# Reading a Helical Minibinder's Interface, One Change at a Time

The target is a MaoC/PaaZ C-terminal domain-containing protein from the bacterium *Pseudomaricurvus alkylphenolicus*. The binder is a 91-residue helical minibinder. Every structure described here is a model, and every verdict on binding is a computed prediction about the interface, not a laboratory measurement.

Target sequence: MPDAKTARFDDLGALESMISDEFGQWGKPLTVSQTMIDQFAELSGDRQWIHVDVERAKKESPFRATIAHGLLILALIPSINPQRNQFHFTGYKSAVVYGTGETRFLSPVVAGSRIHARCRLCKVQQHRSGVLTTFQIAVHILESEKPSLICEMKLLYR

Starting design: GEEELLRALDDMDMADLMAIHEDSGGNPEEAQALVAFVEEVRKLVYKGSTSLTPEETEAGAQAFLDWLRRARARRGGDSRLVRKFARVLNQ

Predicted structure:
Amino acid sequence: MPDAKTARFDDLGALESMISDEFGQWGKPLTVSQTMIDQFAELSGDRQWIHVDVERAKKESPFRATIAHGLLILALIPSINPQRNQFHFTGYKSAVVYGTGETRFLSPVVAGSRIHARCRLCKVQQHRSGVLTTFQIAVHILESEKPSLICEMKLLYR
Amino acid sequence: GEEELLRALDDMDMADLMAIHEDSGGNPEEAQALVAFVEEVRKLVYKGSTSLTPEETEAGAQAFLDWLRRARARRGGDSRLVRKFARVLNQ
Repeated sequence: MPDAKTARFDDLGALESMISDEFGQWGKPLTVSQTMIDQFAELSGDRQWIHVDVERAKKESPFRATIAHGLLILALIPSINPQRNQFHFTGYKSAVVYGTGETRFLSPVVAGSRIHARCRLCKVQQHRSGVLTTFQIAVHILESEKPSLICEMKLLYR
Repeated sequence: GEEELLRALDDMDMADLMAIHEDSGGNPEEAQALVAFVEEVRKLVYKGSTSLTPEETEAGAQAFLDWLRRARARRGGDSRLVRKFARVLNQ
């Protein structure tokens, strides 16, 4: 069992002690299938050939395969982010995604890839409505050293 | 030099990688080879090793520069990559 860092959400000193320049352990992997990419293309309206036209992508894409939308990878973060297994905040009534900070799409996720994520707590702020936390999340294809996506995710605990 | 070029290659993002396709004049084999080289450079920077020999790395770096010079001749400052690599191209 991974050792979760536990504190009340409003104990700013405890939360601040959890801030780190080092990423934690990897979360559970997820396969990004062509079916999933096609579903996101329909949902989002982004049906560009680089995502959905498998035969054309093999021939004409610089990646020799279809690739996931960057925004699909961002949307998948709640299912792969280990944050909730590594940071156990207590005493709040709700936690919501307040927003995102800087988000960069660095490398493609080719269809059929398995991805996983790791995170670190970057910032803790007293907020008018509660406590605002900022996590940095890095998403990689398994065994890839460079992230495919790196972003800041802001969660408001109240 | 070569070190500066390799750091710039490592710093490329998705928009930069897609620009390789655009600046290759629609030649997918060329674009695919250049992207493959970028991926090998990234392994070298992150892992300290690559499947390329030092000689292959130097040759790949020179081929990338030669390709950038052709992209500059075709598109000049309209190329995202020509702008990104301007310091290396002006050496």

## How the starting design sits

The binder meets the target mainly through its second and third helices. On helix 2, Met14, Leu17 and Met18 gather around the target's Phe63. Met14 also reaches Phe105, Leu106, Ser107 and Pro108, and its backbone hydrogen-bonds with that of Phe105. His21, further along, rests against Pro62.

Helix 3 begins with Pro28 against the target's Glu60. Gln32 follows, its side chain hydrogen-bonding to Arg64 and to the backbone of Lys59 and Ser61. Val35 adds another greasy contact with Phe63. At the far end, Arg42, Tyr46 and Lys47 lie near the target's Glu145 and Lys146. Before helix 2, the backbone of Asp10 hydrogen-bonds to Lys146, and Asp13 touches Leu106.

In each trial, one or more changes were made to the best design so far, the incumbent, and the result was compared with it.

## Trial 1: Asp11→Pro, Arg42→Lys, Tyr46→Lys

Asp11, on helix 1, had no steady contact with the target. Arg42 hydrogen-bonded to the target's Ser107 and lay along Lys146, a residue of the same charge. Tyr46 touched Glu145 and Lys146, with a hydrogen bond to the latter.

The outcome of Asp11→Pro, Arg42→Lys and Tyr46→Lys for engagement of the target was a large predicted loss, so the starting design remained the incumbent. The model could not place this variant reliably, leaving no new contacts to read. One possible reason is that proline fits poorly within a helix, but the three changes came together and none can be singled out.

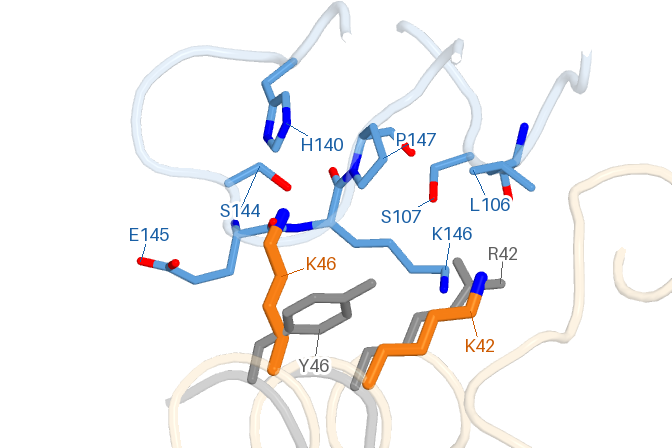
Arg42→Lys and Tyr46→Lys near the target's Ser107, Glu145 and Lys146, with the variant laid onto the earlier design's pose; old side chains are gray, new ones orange and target residues blue. The close-ups each come from a single predicted structure, whose polar contacts are dashed; some don't hold up in repeat predictions, and the text doesn't count them.

## Trial 2: Asp10→Glu, Met12→Ala

Asp10 supplied the backbone hydrogen bond to the target's Lys146. Met12, in the loop just after it, only grazed Leu106 and Lys146.

Basically, Asp10→Glu with Met12→Ala pushed predicted binding downward, by a plain margin, and the incumbent stayed. Glu10 had no steady contact, and Ala12 kept only a slight touch on Leu106. Elsewhere, His21 gained contact with Trp49 and Tyr46 with Pro147. Losing the hydrogen bond to Lys146 may have outweighed those gains, though the pair cannot be separated.

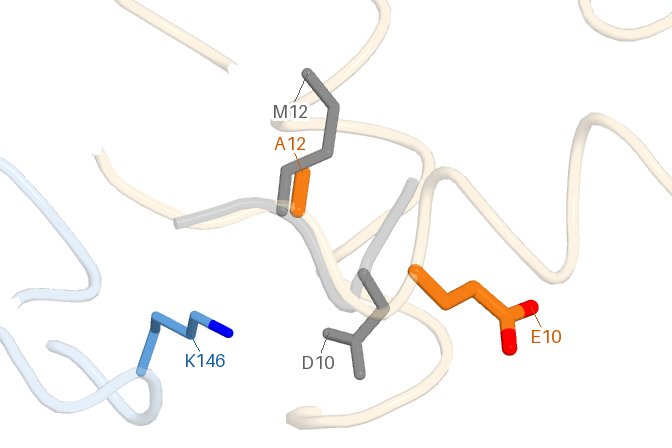
Met12→Ala and Asp10→Glu beside the target's Lys146.

## Trial 3: Asp13→Met, Arg42→Asn

Asp13, in the loop leading into helix 2, touched the target's Leu106. Arg42 still had its hydrogen bond to Ser107 and its place beside Lys146.

Binding to the target was what was examined for the Asp13→Met, Arg42→Asn variant, and the predicted result was rough parity with the incumbent, which was kept. Met13 reached both Arg104 and Leu106, while Asn42 did no more than brush Lys146. His21 also picked up Trp49. A longer, greasier side chain at 13 may have offset what the shorter one at 42 gave up, but the trial cannot show that directly.

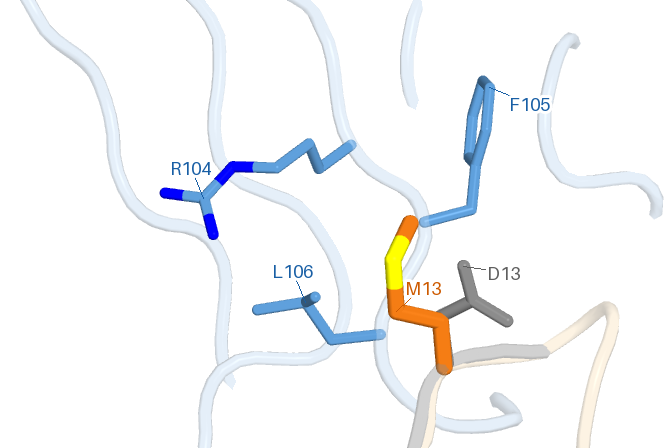
Asp13→Met beside the target's Arg104, Phe105 and Leu106.

## Trial 4: Leu17→Lys, Met18→Val

Both positions lie on helix 2, at the greasy center of the interface. Leu17 pressed against the target's Phe63, and Met18 against Phe63 and Ile50.

Model output for Leu17→Lys with Met18→Val: severely impaired binding to the target. The incumbent stayed. No dependable placement came out of the model, so the new contacts are unknown. A charged lysine is a poor match for an aromatic ring in a greasy pocket, which probably contributed, although the shorter valine may have mattered too.

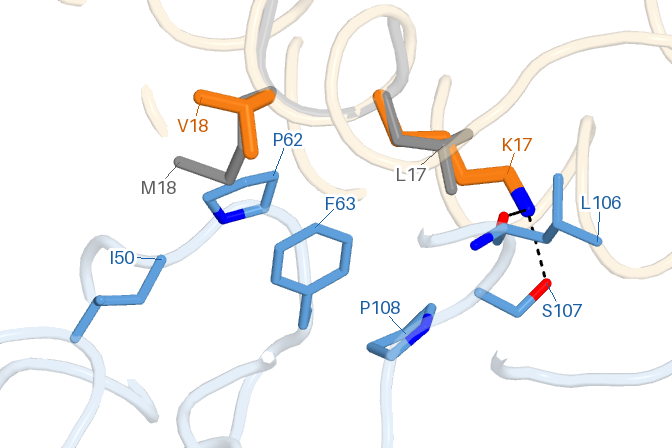
Leu17→Lys and Met18→Val around the target's Ile50, Pro62 and Phe63.

## Trial 5: Arg42→Met, Tyr46→Glu

These changes returned to the end of helix 3. Arg42 hydrogen-bonded to the target's Ser107 and lay against Lys146; Tyr46 touched Glu145 and Lys146 and hydrogen-bonded to Lys146.

Applied to this binder, Arg42→Met with Tyr46→Glu was predicted to be beneficial for binding the target, by a plain margin. The variant became the incumbent. Met42 still lay against Lys146, while Glu46 touched only Glu145. Two hydrogen bonds were gone, so the contact list does not account for the gain. Taking a positive charge away from Lys146 may have helped, though Arg42→Asn had done the same in Trial 3 without a net benefit.

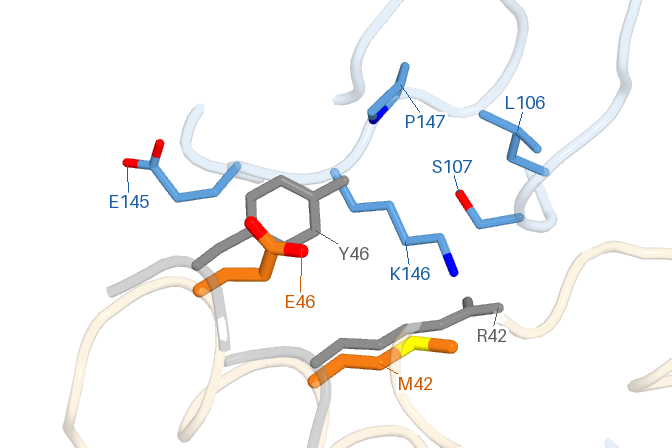
Arg42→Met and Tyr46→Glu near the target's Ser107, Glu145 and Lys146.

## Trial 6: Gln32→Trp

Gln32 sits in the first half of helix 3. Its side chain hydrogen-bonded to Arg64 and to the backbone of Lys59 and Ser61, while also resting on Pro62 and Arg64.

The outcome of Gln32→Trp for engagement of the target was a large predicted loss, and the incumbent stayed. Trp32 kept its contacts with Pro62 and Arg64 and a hydrogen bond to the backbone of Ser61, but lost those to Lys59 and Arg64. Nearby, Pro28 came away from Glu60 and Val35 from Phe63, while Met18 gained Ile50 and His21 gained a hydrogen bond to the backbone of Glu60. The bulky ring probably fit this polar spot poorly and disturbed its neighbors.

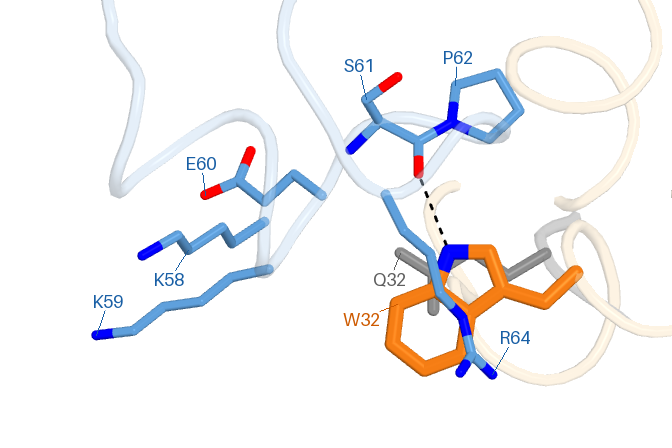
Gln32→Trp among the target's Lys59, Ser61, Pro62 and Arg64.

## Trial 7: Glu46→Arg, Ala71→Val, Asp78→Glu

Glu46 touched the target's Glu145, which carries the same negative charge. Ala71, on helix 4, and Asp78, in a loop, had no steady contact with the target.

Basically, this trio pushed predicted binding upward, again by a plain margin, and it became the incumbent. Arg46 reached both Glu145 and Lys146, while positions 71 and 78 remained out of contact. An arginine suits Glu145 by charge, which may have outweighed its closeness to the positive Lys146. Any contribution from the two distant changes was not isolated.

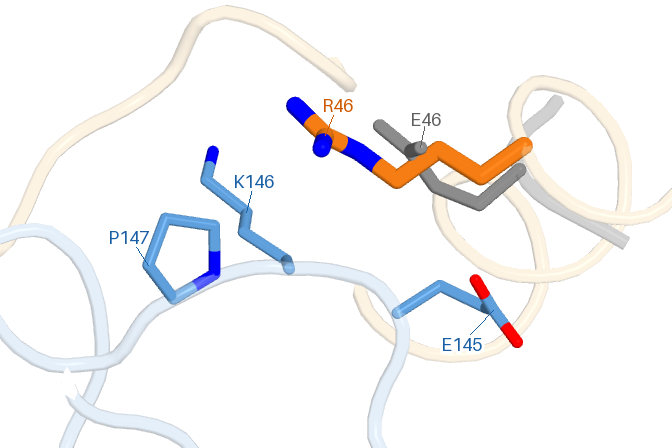
Glu46→Arg beside the target's Glu145, Lys146 and Pro147.

## Trial 8: Met42→Ser

Met42, one helical turn before Arg46, lay against the target's Lys146.

Binding to the target was what was examined for the Met42→Ser variant, and the result was a plain predicted gain over the incumbent, whose place it took. Ser42 hardly met Lys146 at all. Instead, His21 gained contact with Trp49, and Val35 with Pro62. This was a single change, so the benefit belongs to it, but the contacts at 42 do not explain it. A small side chain may simply have let the rest of the interface settle better.

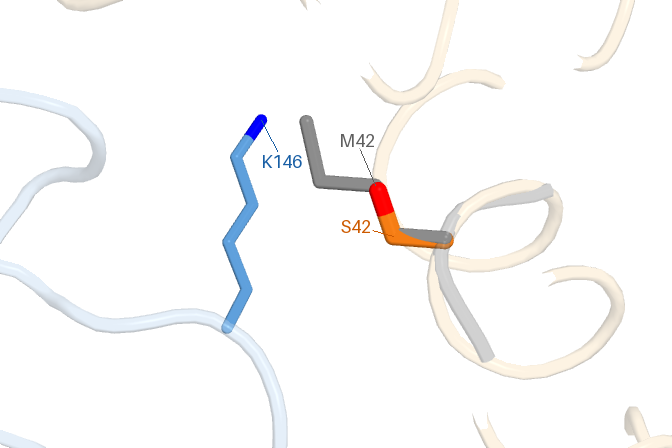
Met42→Ser beside the target's Lys146.

## Trial 9: His21→Trp, Val35→Leu, Ser42→Tyr

His21 rested on the target's Trp49 and Pro62, and Val35 on Pro62 and Phe63. Ser42 made only slight contact with Lys146.

Model output for His21→Trp, Val35→Leu and Ser42→Tyr: plainly impaired binding to the target. The incumbent held. Trp21 spread over Trp49, Ile50, Ser61 and Pro62, Leu35 kept its predecessor's contacts, and Tyr42 reached Glu145 and Lys146. Yet Met14 and Leu17 both lost Phe63, and Asp10 lost its backbone hydrogen bond to Lys146. The added bulk may have shifted the binder off its better contacts, but which change was responsible is unknown.

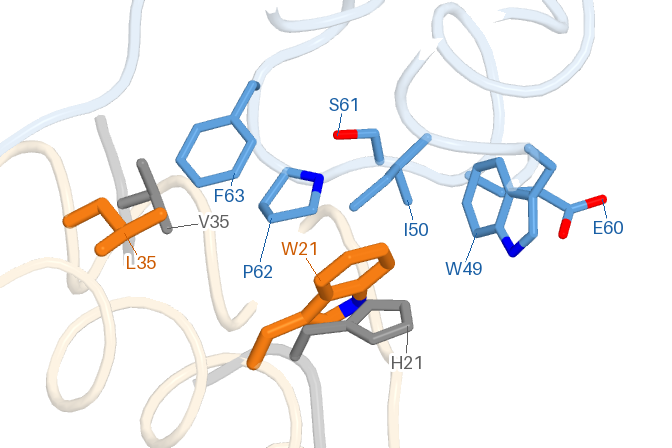
His21→Trp and Val35→Leu around the target's Trp49, Pro62 and Phe63.

## Trial 10: Met18→Leu, Gln32→Leu, Val35→Trp

Met18 pressed on the target's Phe63, and Val35 on Phe63 and Pro62. Gln32 held its hydrogen bonds to Arg64 and to the backbone of Lys59 and Ser61.

Applied to this binder, the three changes were predicted to be strongly detrimental to binding the target, and the incumbent stayed. Leu18 and Trp35 touched the same residues as before, but Leu32 had no steady contact. Leu17 lost Phe63, His21 lost Trp49 and Pro28 lost Glu60. Leucine cannot make glutamine's side-chain hydrogen bonds, a likely part of the loss.

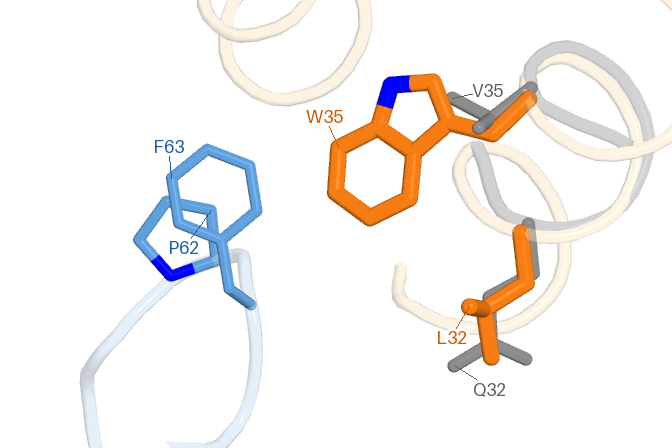
Gln32→Leu and Val35→Trp near the target's Pro62 and Phe63, with the old binder laid onto the new pose.

## Trial 11: Pro28→Tyr, Ala31→Ile, Arg46→Leu

Pro28 rested on the target's Glu60, and Ala31 only skimmed Pro62. Arg46 touched Glu145 and Lys146, with its side chain hydrogen-bonding to the backbone of Glu145.

The outcome of these three changes for engagement of the target was a large predicted loss, leaving the incumbent in place. Tyr28 added a hydrogen bond to Glu60, and Ile31 made firmer contact with Pro62. Leu46 still touched Glu145 and Lys146, but without the hydrogen bond or the charge. That may have cost more than the new contacts returned, though the trial does not separate them.

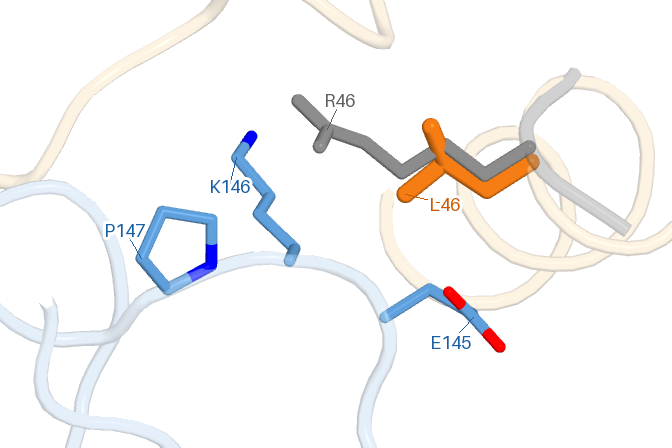
Arg46→Leu beside the target's Glu145, Lys146 and Pro147.

## Trial 12: Met12→Leu

In the incumbent, the backbone of Met12 hydrogen-bonded to the target's Lys146.

Basically, Met12→Leu pushed predicted binding nowhere much, and the incumbent was retained. The backbone hydrogen bond survived, while Val35 lost its touch on Pro62. Since the backbone makes the main contact here, a swap between two greasy side chains of similar size would be expected to matter little.

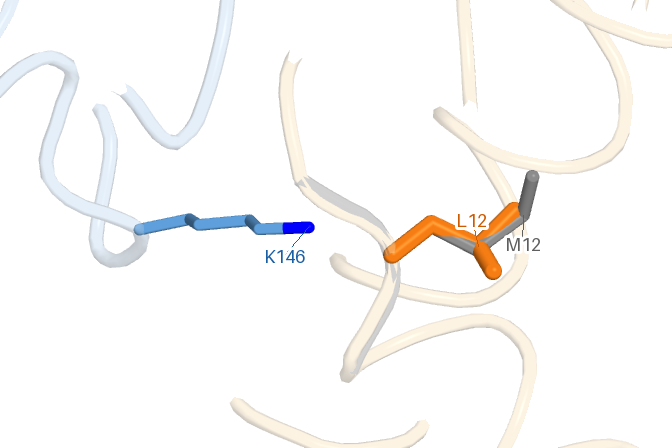
Met12→Leu beside the target's Lys146.

## Trial 13: Asp11→Ser, Gln32→Asn

Asp11 grazed the target's Lys146. Gln32 made its usual hydrogen bonds to Arg64 and to the backbone of Lys59 and Ser61.

Binding to the target was what was examined for the Asp11→Ser, Gln32→Asn variant, and the result was a plain predicted loss relative to the incumbent, which stayed. Ser11 touched Lys146 as lightly as before. Asn32 still met Pro62 and Arg64, but its only hydrogen bond now went to the backbone of Pro62. Asparagine has the same polar group on a shorter arm, so reach may be the problem.

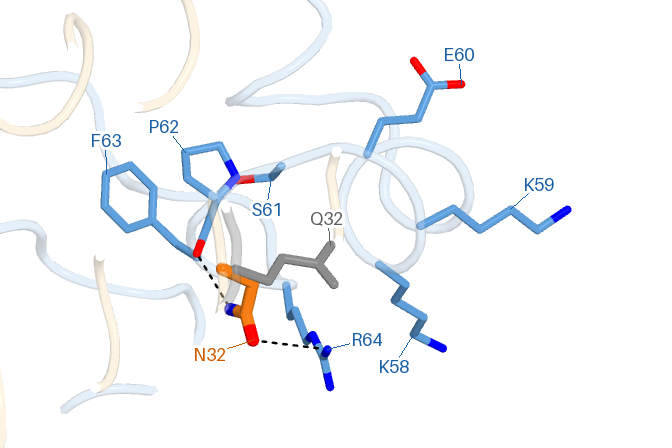
Gln32→Asn among the target's Lys59, Ser61, Pro62 and Arg64.

## Trial 14: Met12→Trp, Val35→Ile

Met12 offered its backbone hydrogen bond to the target's Lys146, and Val35 touched Pro62 and Phe63.

Model output for Met12→Trp with Val35→Ile: severely impaired binding to the target. The incumbent stayed. Trp12 kept the hydrogen bond and added side-chain contact with Lys146, and Ile35 touched the same residues as valine had. The damage showed elsewhere: Gln32 lost its hydrogen bonds to the backbone of Lys59 and Ser61, and His21 lost Trp49. Extra bulk may have shifted the binder, but the source cannot be assigned.

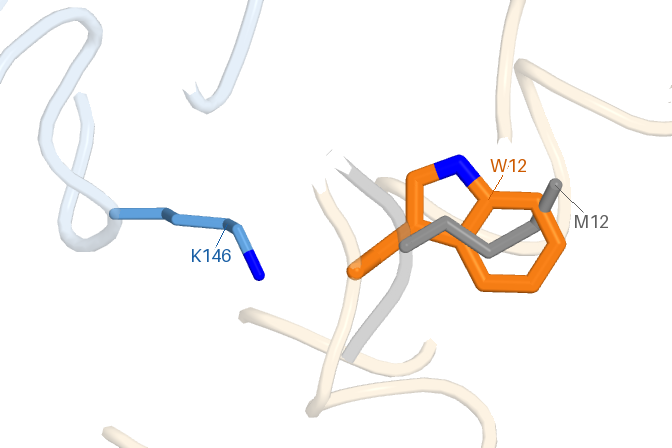
Met12→Trp beside the target's Lys146.

## Trial 15: Ser42→Glu, Arg46→Phe

Ser42 made slight contact with the target's Lys146. Arg46 touched Glu145 and Lys146 and hydrogen-bonded to the backbone of Glu145.

Applied to this binder, Ser42→Glu with Arg46→Phe was predicted to be strongly detrimental to binding the target, so the incumbent stood. Glu42 formed a salt bridge with Lys146, and Phe46 still touched Glu145 and Lys146. What disappeared was Arg46's hydrogen bond and charge, a plausible reason that the new salt bridge did not rescue the pair.

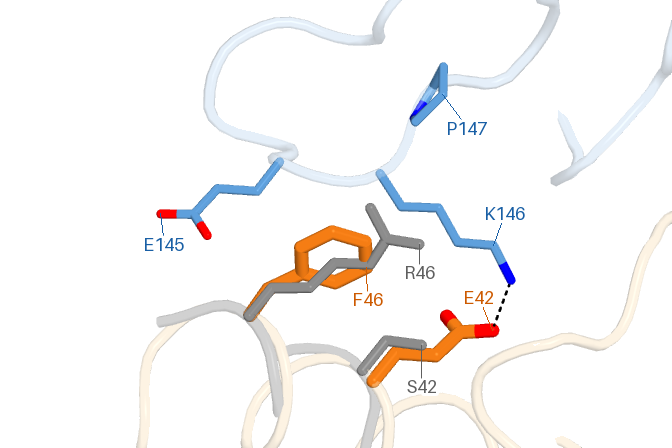
Arg46→Phe and Ser42→Glu beside the target's Glu145, Lys146 and Pro147.

## The final design

The overall best was the variant from Trial 8. It differs from the start by Arg42→Ser, Tyr46→Arg, Ala71→Val and Asp78→Glu, and its predicted binding is far better than the starting design's.

Final design: GEEELLRALDDMDMADLMAIHEDSGGNPEEAQALVAFVEEVSKLVRKGSTSLTPEETEAGAQAFLDWLRRVRARRGGESRLVRKFARVLNQ

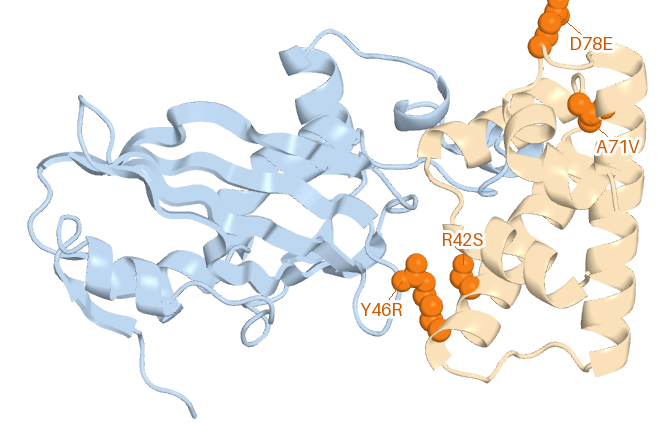
The whole final complex, with the target in pale blue, the binder in pale orange and the side chains that differ from the start as orange spheres.

## What this target wants from a binder

The predictions favor a greasy patch on helix 2 facing the target's Phe63. Met14, Leu17 and Met18 provide it, with Val35 joining from helix 3. A lysine at 17 looks like a poor choice, although it was tried only alongside a change at 18. Leucine, tryptophan and isoleucine at 35 all appeared in losing combinations, so valine is the safer choice, not a proven optimum.

Position 32 wants a polar side chain with glutamine's reach. Tryptophan alone brought a large predicted loss, and leucine and asparagine both fell short in company with other changes.

Near Glu145 and Lys146, the predictions favor arginine at 46, which combines a charge suited to Glu145 with a hydrogen bond to its backbone. Leucine and phenylalanine kept the contacts there but lost in combination. At 42, small serine beat methionine in a clean comparison, while tyrosine and glutamate came in losing sets despite touching more of the target.

The loop before helix 2 contributes through its backbone, at Asp10 and Met12, to Lys146. Leucine is tolerated at 12; alanine and tryptophan appeared only in losing pairs. What to avoid, above all, is buying extra contact at one position with bulk that may unsettle the others.